Mutating a minibinder against Prefoldin subunit 5

The target is Prefoldin subunit 5: MAQSINITELNLPQLEMLKNQLDQEVEFLSTSIAQLKVVQTKYVEAKDCLNVLNKSNEGKELLVPLTSSMYVPGKLHDVEHVLIDVGTGYYVEKTAEDAKDFFKRKIDFLTKQMEKIQPALQEKHAMKQAVMEMMGQKIQQLTALGAAQATAKA

The starting minibinder is: PHDPDRPLRLVQLADGRVRVELGPGWVVVDEEPRPNRLRLTIRRRDRPPPYITVIFEVDPDGRVRIIIVV

Computed backbone of the complex, before any changes:
């Protein structure tokens, strides 16, 4: 129980080591949130694709561009079903509504994951700031001690 | 009516048919055409991945199937 680490008890090399560890943790958490946002945006945009290809367009003849001057014609007769690769290598057939729910669940899950990481990032950032302030105090103390010793010898 | 940042939109042609176009902020990363199939991999112009892959497939009955790869 007496082994809690108090940053006021650490010397400059120990504080520098702790700062470097906290830098790495902050960078890791920040990168993790950014990666989750990127994946979440993918699901949001995939869900938006479903809105364009939904029932309101049924029966229309679609031209699919191959080049600027060449198209493949087809009819949007049965757009009730889409195939989704769910990250396993399987294609799963879903109704448009089930696919929207699938993407919504993924979006909500990623929101919750980011909400869990954000407080940890804020905590590590605050710890890093406290360590940097203590390092500044100890550097100032050593500088003042050196100046006092030089003055006393003069 | 349509958000210009959406990846896909339908544009009606003068003959009454429709065409799929990318939103203005989107670019094609990869394109694999076949006689009855087009595979498009797209991304936002000014953002790093992720990519979205959409496959348009015309079956023997002349119907379009849409496959979304996430």
């Amino acid at each position: 129980m007496a082994q809690s680490i108090n940053i006021t008890e650490l010397n400059l090399p120990q504080l520098e080591m702790l700062k470097n560890q906290l830098d790495q943790e902050v960078e890791f958490l920040s990168t993790s949130i950014a990666q989750l946002k990127v994946v979440q945006t993918k699901y949001v945009e995939a869900k938006d694709c479903l809105n364009v290809l939904n029932k309101s367009n049924e029966g229309k003849e679609l031209l699919v561009p191959l080049t600027s001057s060449m198209y493949v014609p087809g009819k949007l007769h049965d757009v009730e079903h889409v195939l989704i690769d769910v990250g396993t290598g399987y294609y799963v057939e879903k109704t448009a509504e089930d696919a929207k729910d699938f993407f919504k669940r993924k979006i909500d899950f990623l929101t919750k994951q980011m909400e869990k990481i954000q407080p940890a990032l804020q905590e590590k950032h605050a710890m890093k700031q406290a360590v940097m302030e203590m390092m500044g105090q100890k550097i100032q103390q050593l500088t003042a001690l050196g100046a006092a010793q030089a003055t006393a010898k003069a | 009516p349509h958000d210009p940042d959406r990846p896909l939109r339908l544009v009606q042609l003068a003959d009454g048919r429709v065409r799929v176009e990318l939103g203005p902020g989107w670019v094609v990363v990869d394109e694999e055409p076949r006689p009855n199939r087009l595979r498009l991999t797209i991304r936002r112009r000014d953002r790093p991945p992720p990519y979205i892959t959409v496959i348009f497939e015309v079956d023997p009955d002349g119907r379009v199937r849409i496959i979304i790869v996430v």

Every structure and binding outcome here is a computed prediction, with no experiment behind it.

1. What does Arg34Gln do to the starting design? It gives a better predicted binder and is carried forward. In the binder's third strand, arginine only grazes target Leu66, and glutamine brushes just as lightly against target Pro65 and Leu66. Elsewhere, binder Phe56 loses contact with target Val64. The mutation removes a positive charge at the rim of the interface, but the contacts do not explain the gain.

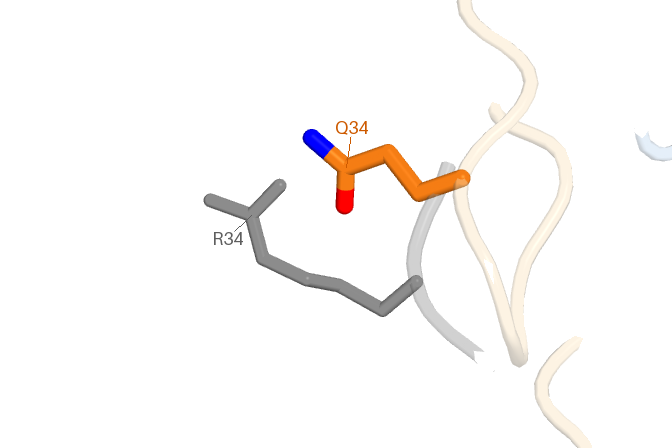
Arg34Gln, with the old side chain gray and the new one orange; target residues, blue in close-ups, are too distant to be drawn here. Each close-up shows one of several predicted models, with close polar atoms joined by dashes; some don't hold up in repeat predictions, and the text doesn't count them.

2. How does the best design so far respond to Val70Ser? The modelled interaction gets weaker, so valine stays. At the binder's C-terminus, valine rests against target Lys42, Tyr43 and Phe103, while its backbone hydrogen-bonds to target Lys42 and Asp85. Serine keeps only the Phe103 contact, and binder Ile68 also loses its backbone bond to Asp85. A nonpolar side chain probably pins the end of the binder's sixth strand in place.

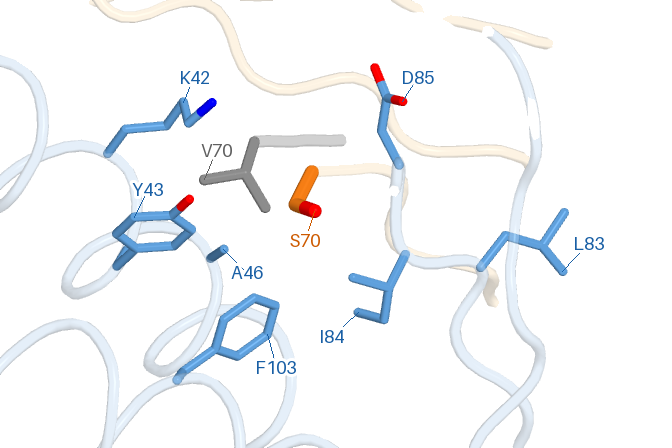
Val70Ser among target Lys42, Tyr43, Asp85 and Phe103.

3. What comes of Val64Ile? Predicted binding is about the same, and the mutation is not kept. In the sixth strand, binder Val64 nestles among target Leu62, Gly74, Lys75 and Leu76 and pairs with the backbone of Lys75. Isoleucine preserves all this and also reaches the target's own Val64, as binder Val20 and Phe56 now do. The site seems to have room for another carbon without rewarding it.

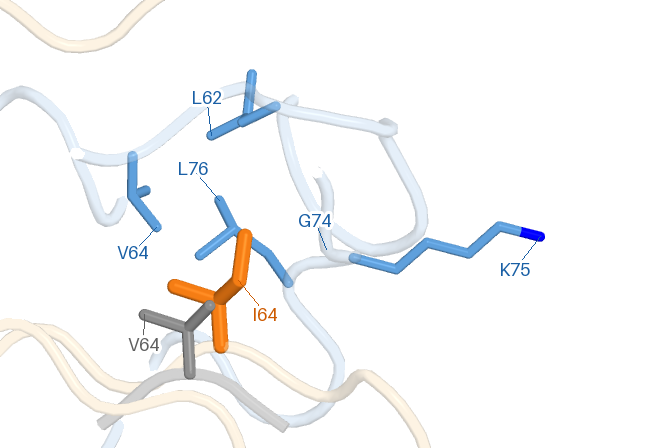
Binder Val64Ile with target Leu62, Val64, Gly74, Lys75 and Leu76.

4. How does Arg17Trp fare? It is expected to be a much weaker binder and is dropped. From the binder's second strand, arginine lies along target Glu61 and Leu63 and forms a salt bridge with the glutamate. With tryptophan, the binder cannot be placed reliably on the target, so there are no new contacts to inspect. The lost charge and the bulky fused rings may both contribute.

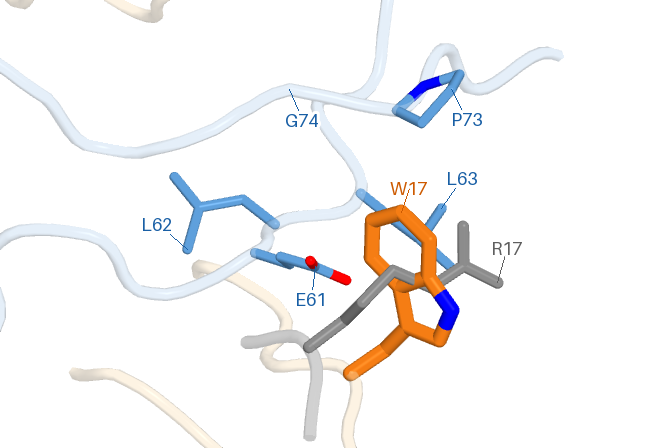
Arg17Trp beside target Glu61, Leu63 and Pro73.

5. What about Arg17Leu? This is a poorer predicted binder, and arginine remains. Leucine still touches target Glu61 and Leu63, much as the hydrocarbon stem of arginine does, but it cannot form the salt bridge to Glu61. A shorter aliphatic side chain apparently offers too little to make up for what arginine provides.

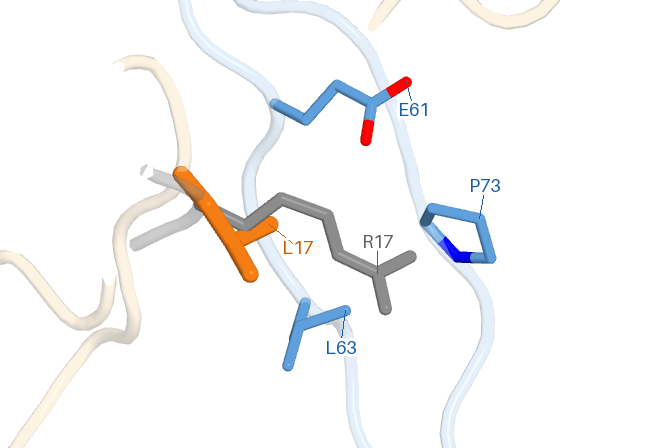
Arg17Leu next to target Glu61, Leu63 and Pro73.

6. What is the effect of Ile52Val? The modelled interaction gets stronger, making this the best design so far. In the binder's fifth strand, isoleucine leans on Glu45 in a target helix. Valine, though one carbon smaller, touches both Glu45 and the neighbouring Ala46. Trimming the side chain may let the strand settle more snugly against the helix while keeping the branched shape that suits a strand.

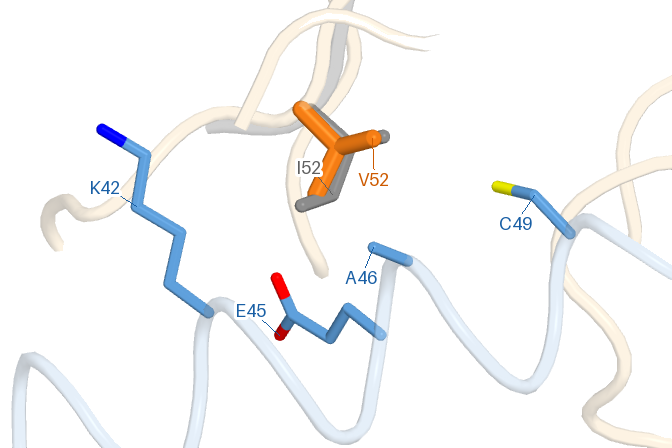
Ile52Val facing target Lys42, Glu45, Ala46 and Cys49.

7. What happens with Val52Arg at that same binder position? The result is a far poorer predicted binder, so the new valine is retained. Where valine fits against target Glu45 and Ala46, arginine leaves no trustworthy model of the complex. Although it could in principle pair with the glutamate, its long, charged side chain is probably too much for a spot so close to the helix.

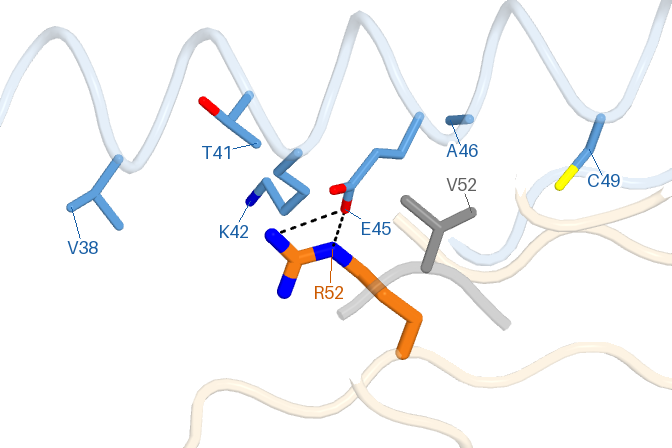
Binder Val52Arg with target Thr41, Lys42, Glu45 and Ala46.

8. Where does Leu8Val lead? The design is expected to be a weaker binder and is set aside. Leucine, in the binder's first strand, contacts target Val52, and its backbone hydrogen-bonds to target Asn51. Valine keeps the contact but not the bond. Among other changes, binder Gln12 loses its hydrogen bond to target Lys60. Leucine's longer nonpolar reach may help set this strand at a suitable distance from the target.

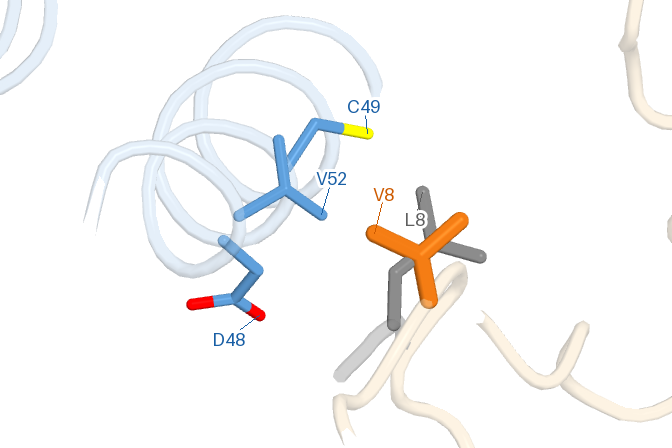
Leu8Val near target Asp48, Cys49 and Val52.

9. How does Ile66Arg turn out? The modelled interaction gets much weaker, and the mutation is discarded. In the sixth strand, isoleucine sits against target Val52 and Val82 while its backbone pairs with target Leu83. The arginine variant yields no dependable bound arrangement. A likely reason is the cost of pushing a charge, stripped of water, into a hydrophobic patch.

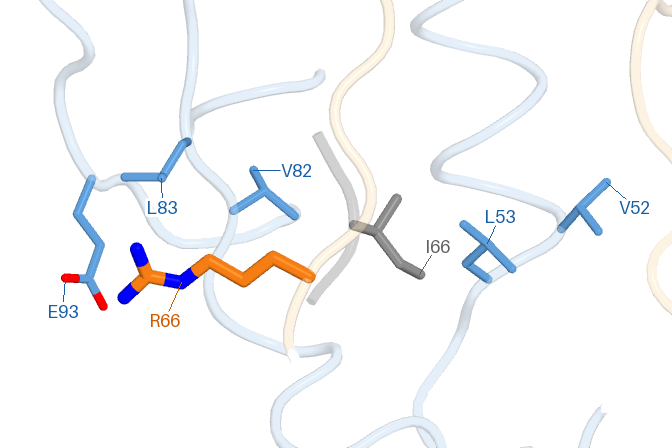
Ile66Arg with target Val52, Leu53, Val82, Leu83 and Glu93.

10. What does Pro50Val change? It makes a much poorer predicted binder, so proline stays. From a binder loop, proline touches target Lys42. Valine reaches target Thr41 as well, but the binder shifts on the target: its Gln12, Arg17 and Val54 lose interactions with target Lys60, Glu61 and Cys49, respectively. Proline's ring restricts the backbone, which may hold the loop in a shape that the wider interface depends on.

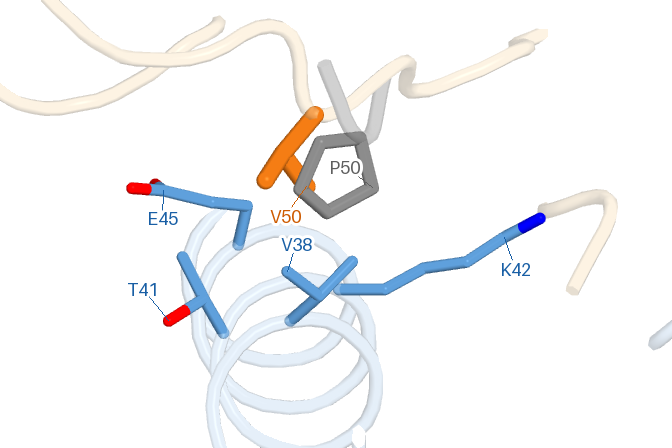
Pro50Val alongside target Val38, Thr41, Lys42 and Glu45.

11. What follows from Val18Asn? The modelled interaction weakens, and valine is kept. In the second strand, valine lies against target Lys60 and Leu62 and makes backbone hydrogen bonds with target Glu61 and Leu63. Asparagine retains only the bond to Leu63. Being polar and less inclined to form strands, it plausibly undermines both the side-chain fit and the backbone pairing.

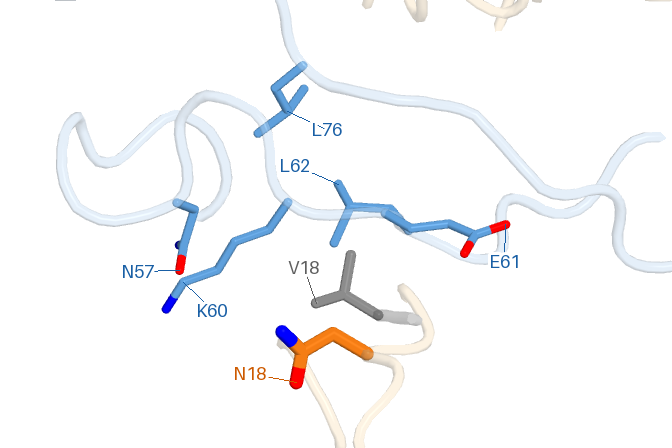
Val18Asn amid target Asn57, Lys60, Glu61 and Leu62.

12. How does the design take Leu8Asn? It is expected to be a far weaker binder, and the mutation goes no further. Leucine provides a contact with target Val52 and a backbone bond to target Asn51, whereas with asparagine the binder's placement becomes uncertain. The two side chains are of similar length, which suggests that nonpolar character matters here as well as reach.

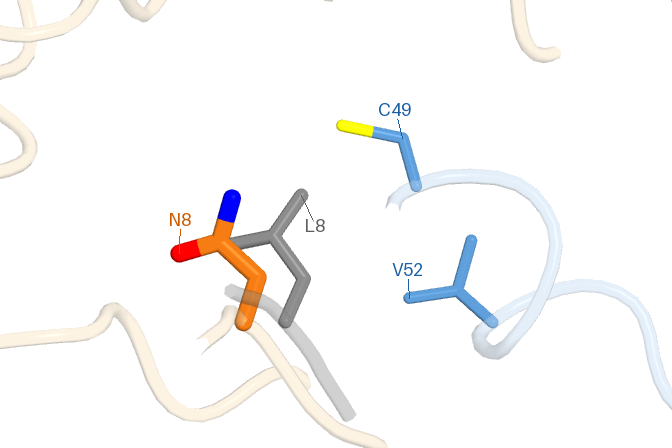
Leu8Asn opposite target Cys49 and Val52.

13. What does Val18Ile bring? A far poorer predicted binder, which is not taken forward. Isoleucine keeps valine's contacts with target Lys60 and Leu62, preserves the backbone pairing and adds a contact with target Asn57. However, binder Leu10 leaves Asn57, binder Gln12 loses its bond to Lys60, and binder Phe56 comes off Leu62. The extra carbon may crowd its neighbours, though the size of the drop is hard to read from these contacts.

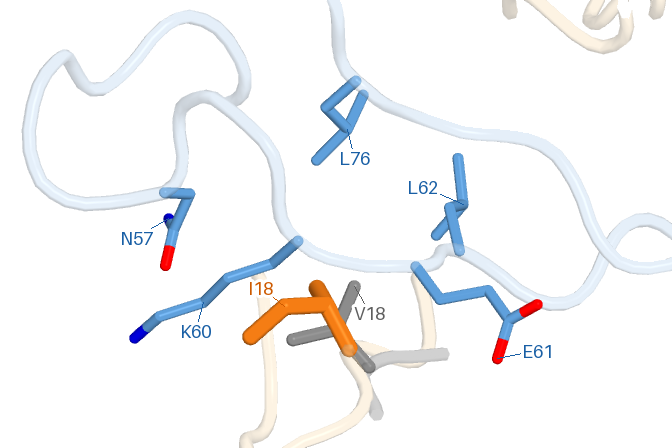
Val18Ile with target Asn57, Lys60, Glu61, Leu62 and Leu76.

14. What is the result of Ile66Trp? The modelled interaction gets far weaker, leaving the best design so far unchanged. Tryptophan holds on to target Val52 and the backbone bond with target Leu83, but trades target Val82 for Leu53 and Leu76. Nearby, binder Val54 parts from target Cys49, and binder Phe56 moves from target Leu62 to Val64. The large, rigid rings seem to disturb the surrounding fit despite being mostly hydrophobic.

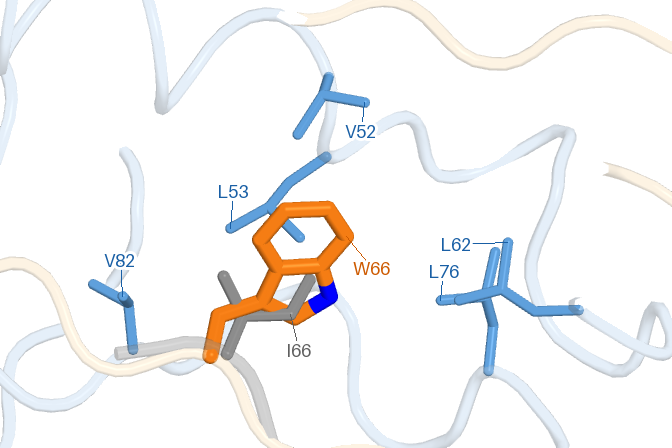
Ile66Trp among target Val52, Leu53, Leu62, Leu76 and Val82.

15. How does Arg17Ser compare with the best design so far? It is expected to be a weaker binder and is not adopted. Serine hardly reaches target Glu61 and Leu63, so it gives up both arginine's close contact and its salt bridge. Together with the leucine result, this suggests that short side chains cover this face of the target strand too thinly.

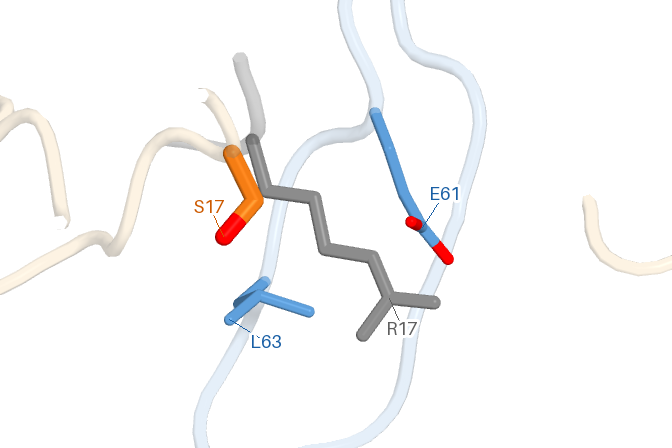
Arg17Ser across from target Glu61 and Leu63.

16. What does Pro49Arg do? The design is expected to be a stronger binder and becomes the best so far. Neither proline nor arginine at this binder loop position makes a lasting contact with the target, so the interface offers no direct explanation. Altered loop flexibility or longer-range charge effects are possible, but remain guesses.

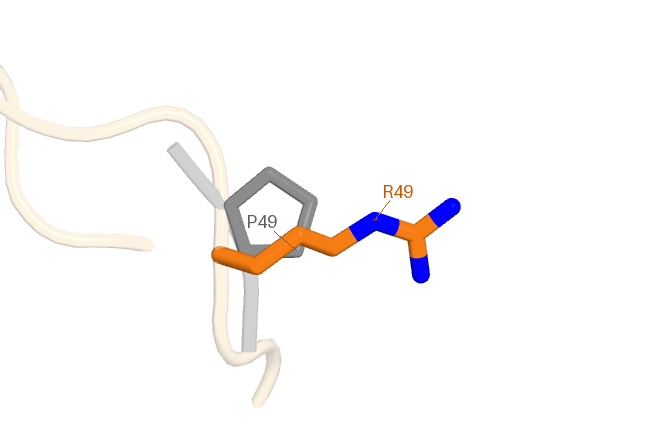
Pro49Arg, with no target residue near enough to be drawn.

17. What happens when Arg65Pro is added? The modelled interaction gets much weaker, so arginine stays. In the sixth strand, arginine rests on target Leu83, which proline only skims. Farther off, binder Leu8 and Gln12 lose hydrogen bonds to target Asn51 and Lys60, and binder Val58 leaves target Gly74. Proline lacks a backbone NH and fits poorly within a sheet, so it probably distorts a strand that pairs directly with the target.

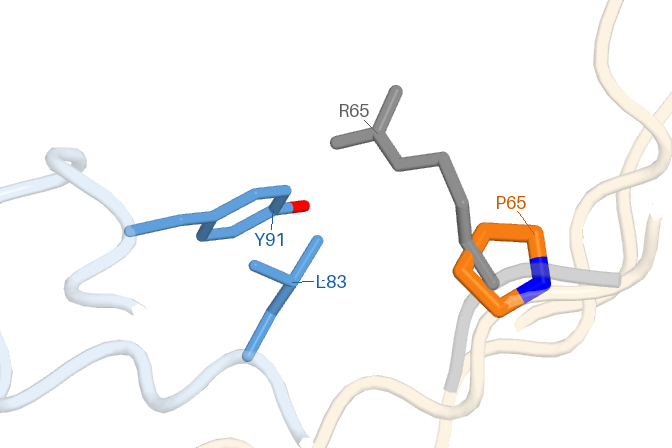
Arg65Pro beside target Leu83 and Tyr91.

18. How does Val18Asp perform? It is a poorer predicted binder, and valine again remains. Aspartate turns valine's contact with target Lys60 into a salt bridge and still touches target Leu62. It keeps the backbone bond to target Leu63 but loses that to Glu61, and binder Gln12 no longer bonds to Lys60. The new charge pair apparently fails to repay the loss of strand pairing and a compact nonpolar fit.

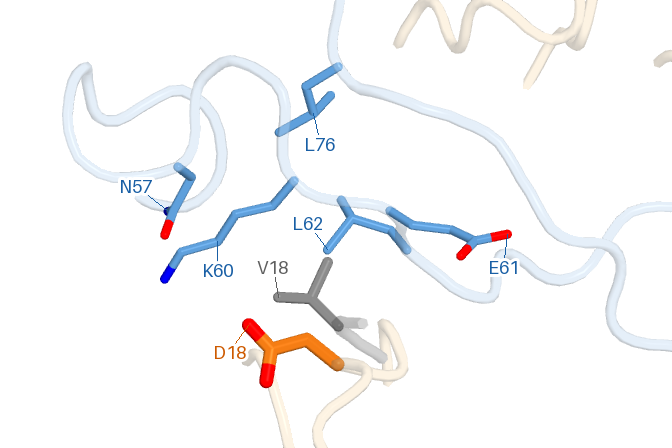
Val18Asp near target Asn57, Lys60, Glu61 and Leu62.

19. What comes of Asp5Arg + Arg17Phe + Ile66Met? The modelled interaction gets stronger, and all three mutations are kept. In a binder loop, Asp5 has no persistent partner, whereas Arg5 lies against the oppositely charged target Asp48 and bonds through its backbone to target Asn51. Binder Phe17 keeps arginine's contacts with target Glu61 and Leu63 and adds Pro73, a suitable partner for a flat ring. Binder Met66 retains isoleucine's contacts with target Val52, Leu53 and Val82 and its backbone bond to Leu83, and the flexible side chain also reaches target Cys49. Elsewhere, binder Asn36 gains a backbone bond with target Pro65, while binder Leu8 and Gln12 lose their hydrogen bonds to the target. Because the mutations arrive together, none can be credited alone.

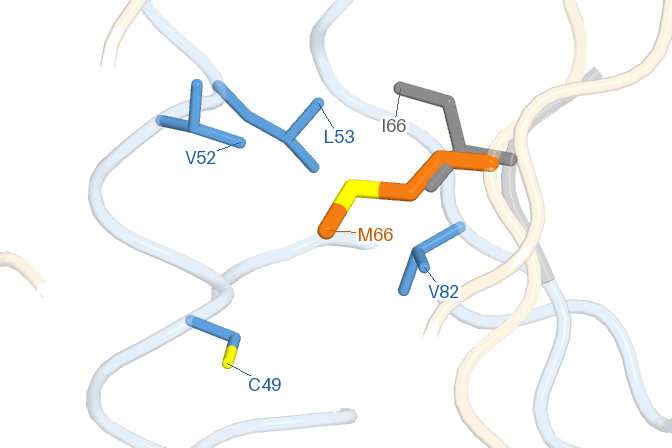
Ile66Met with target Cys49, Val52, Leu53 and Val82.

The best design overall carries Asp5Arg + Arg17Phe + Arg34Gln + Pro49Arg + Ile52Val + Ile66Met. It is a far better predicted binder than the starting design, and its interface is modelled with confidence.

Its sequence is: PHDPRRPLRLVQLADGFVRVELGPGWVVVDEEPQPNRLRLTIRRRDRPRPYVTVIFEVDPDGRVRMIIVV

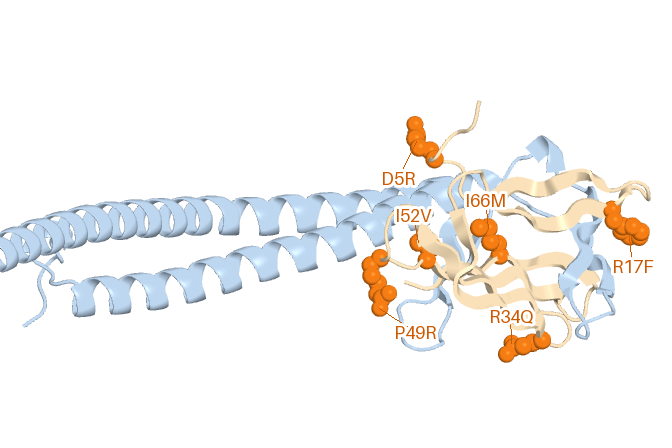
The whole final complex, with the target pale blue, the binder pale orange and the side chains that differ from the start as orange spheres.

What does this target want from a binder? The predictions favor strands that pair with its backbone, supported by closely fitted nonpolar side chains. Binder Val18 pairs with target Glu61 and Leu63, while the binder stretch from Gly62 to Val70 pairs with target Lys75, Leu83 and Asp85. Along the binder, the preferred residues are leucine at 8, compact valine at 18, 52 and 70, and either valine or isoleucine at 64. Position 66 suits a medium-sized hydrophobic side chain, isoleucine or methionine. Position 17 suits one that covers target Glu61 and Leu63, arginine or phenylalanine. Binder Met66, Phe17 and Arg5 are supported only as a set, and Gln34 and Arg49 help for reasons the contacts do not reveal.

The predictions argue against tryptophan at binder positions 17 and 66, leucine or serine at 17, arginine at 52 and 66, and the polar replacements tried at 8, 18 and 70. They favor keeping proline at 50 and leaving it out of the strand at 65. Even conservative swaps call for care, since valine at 8 weakens predicted binding and isoleucine at 18 weakens it greatly.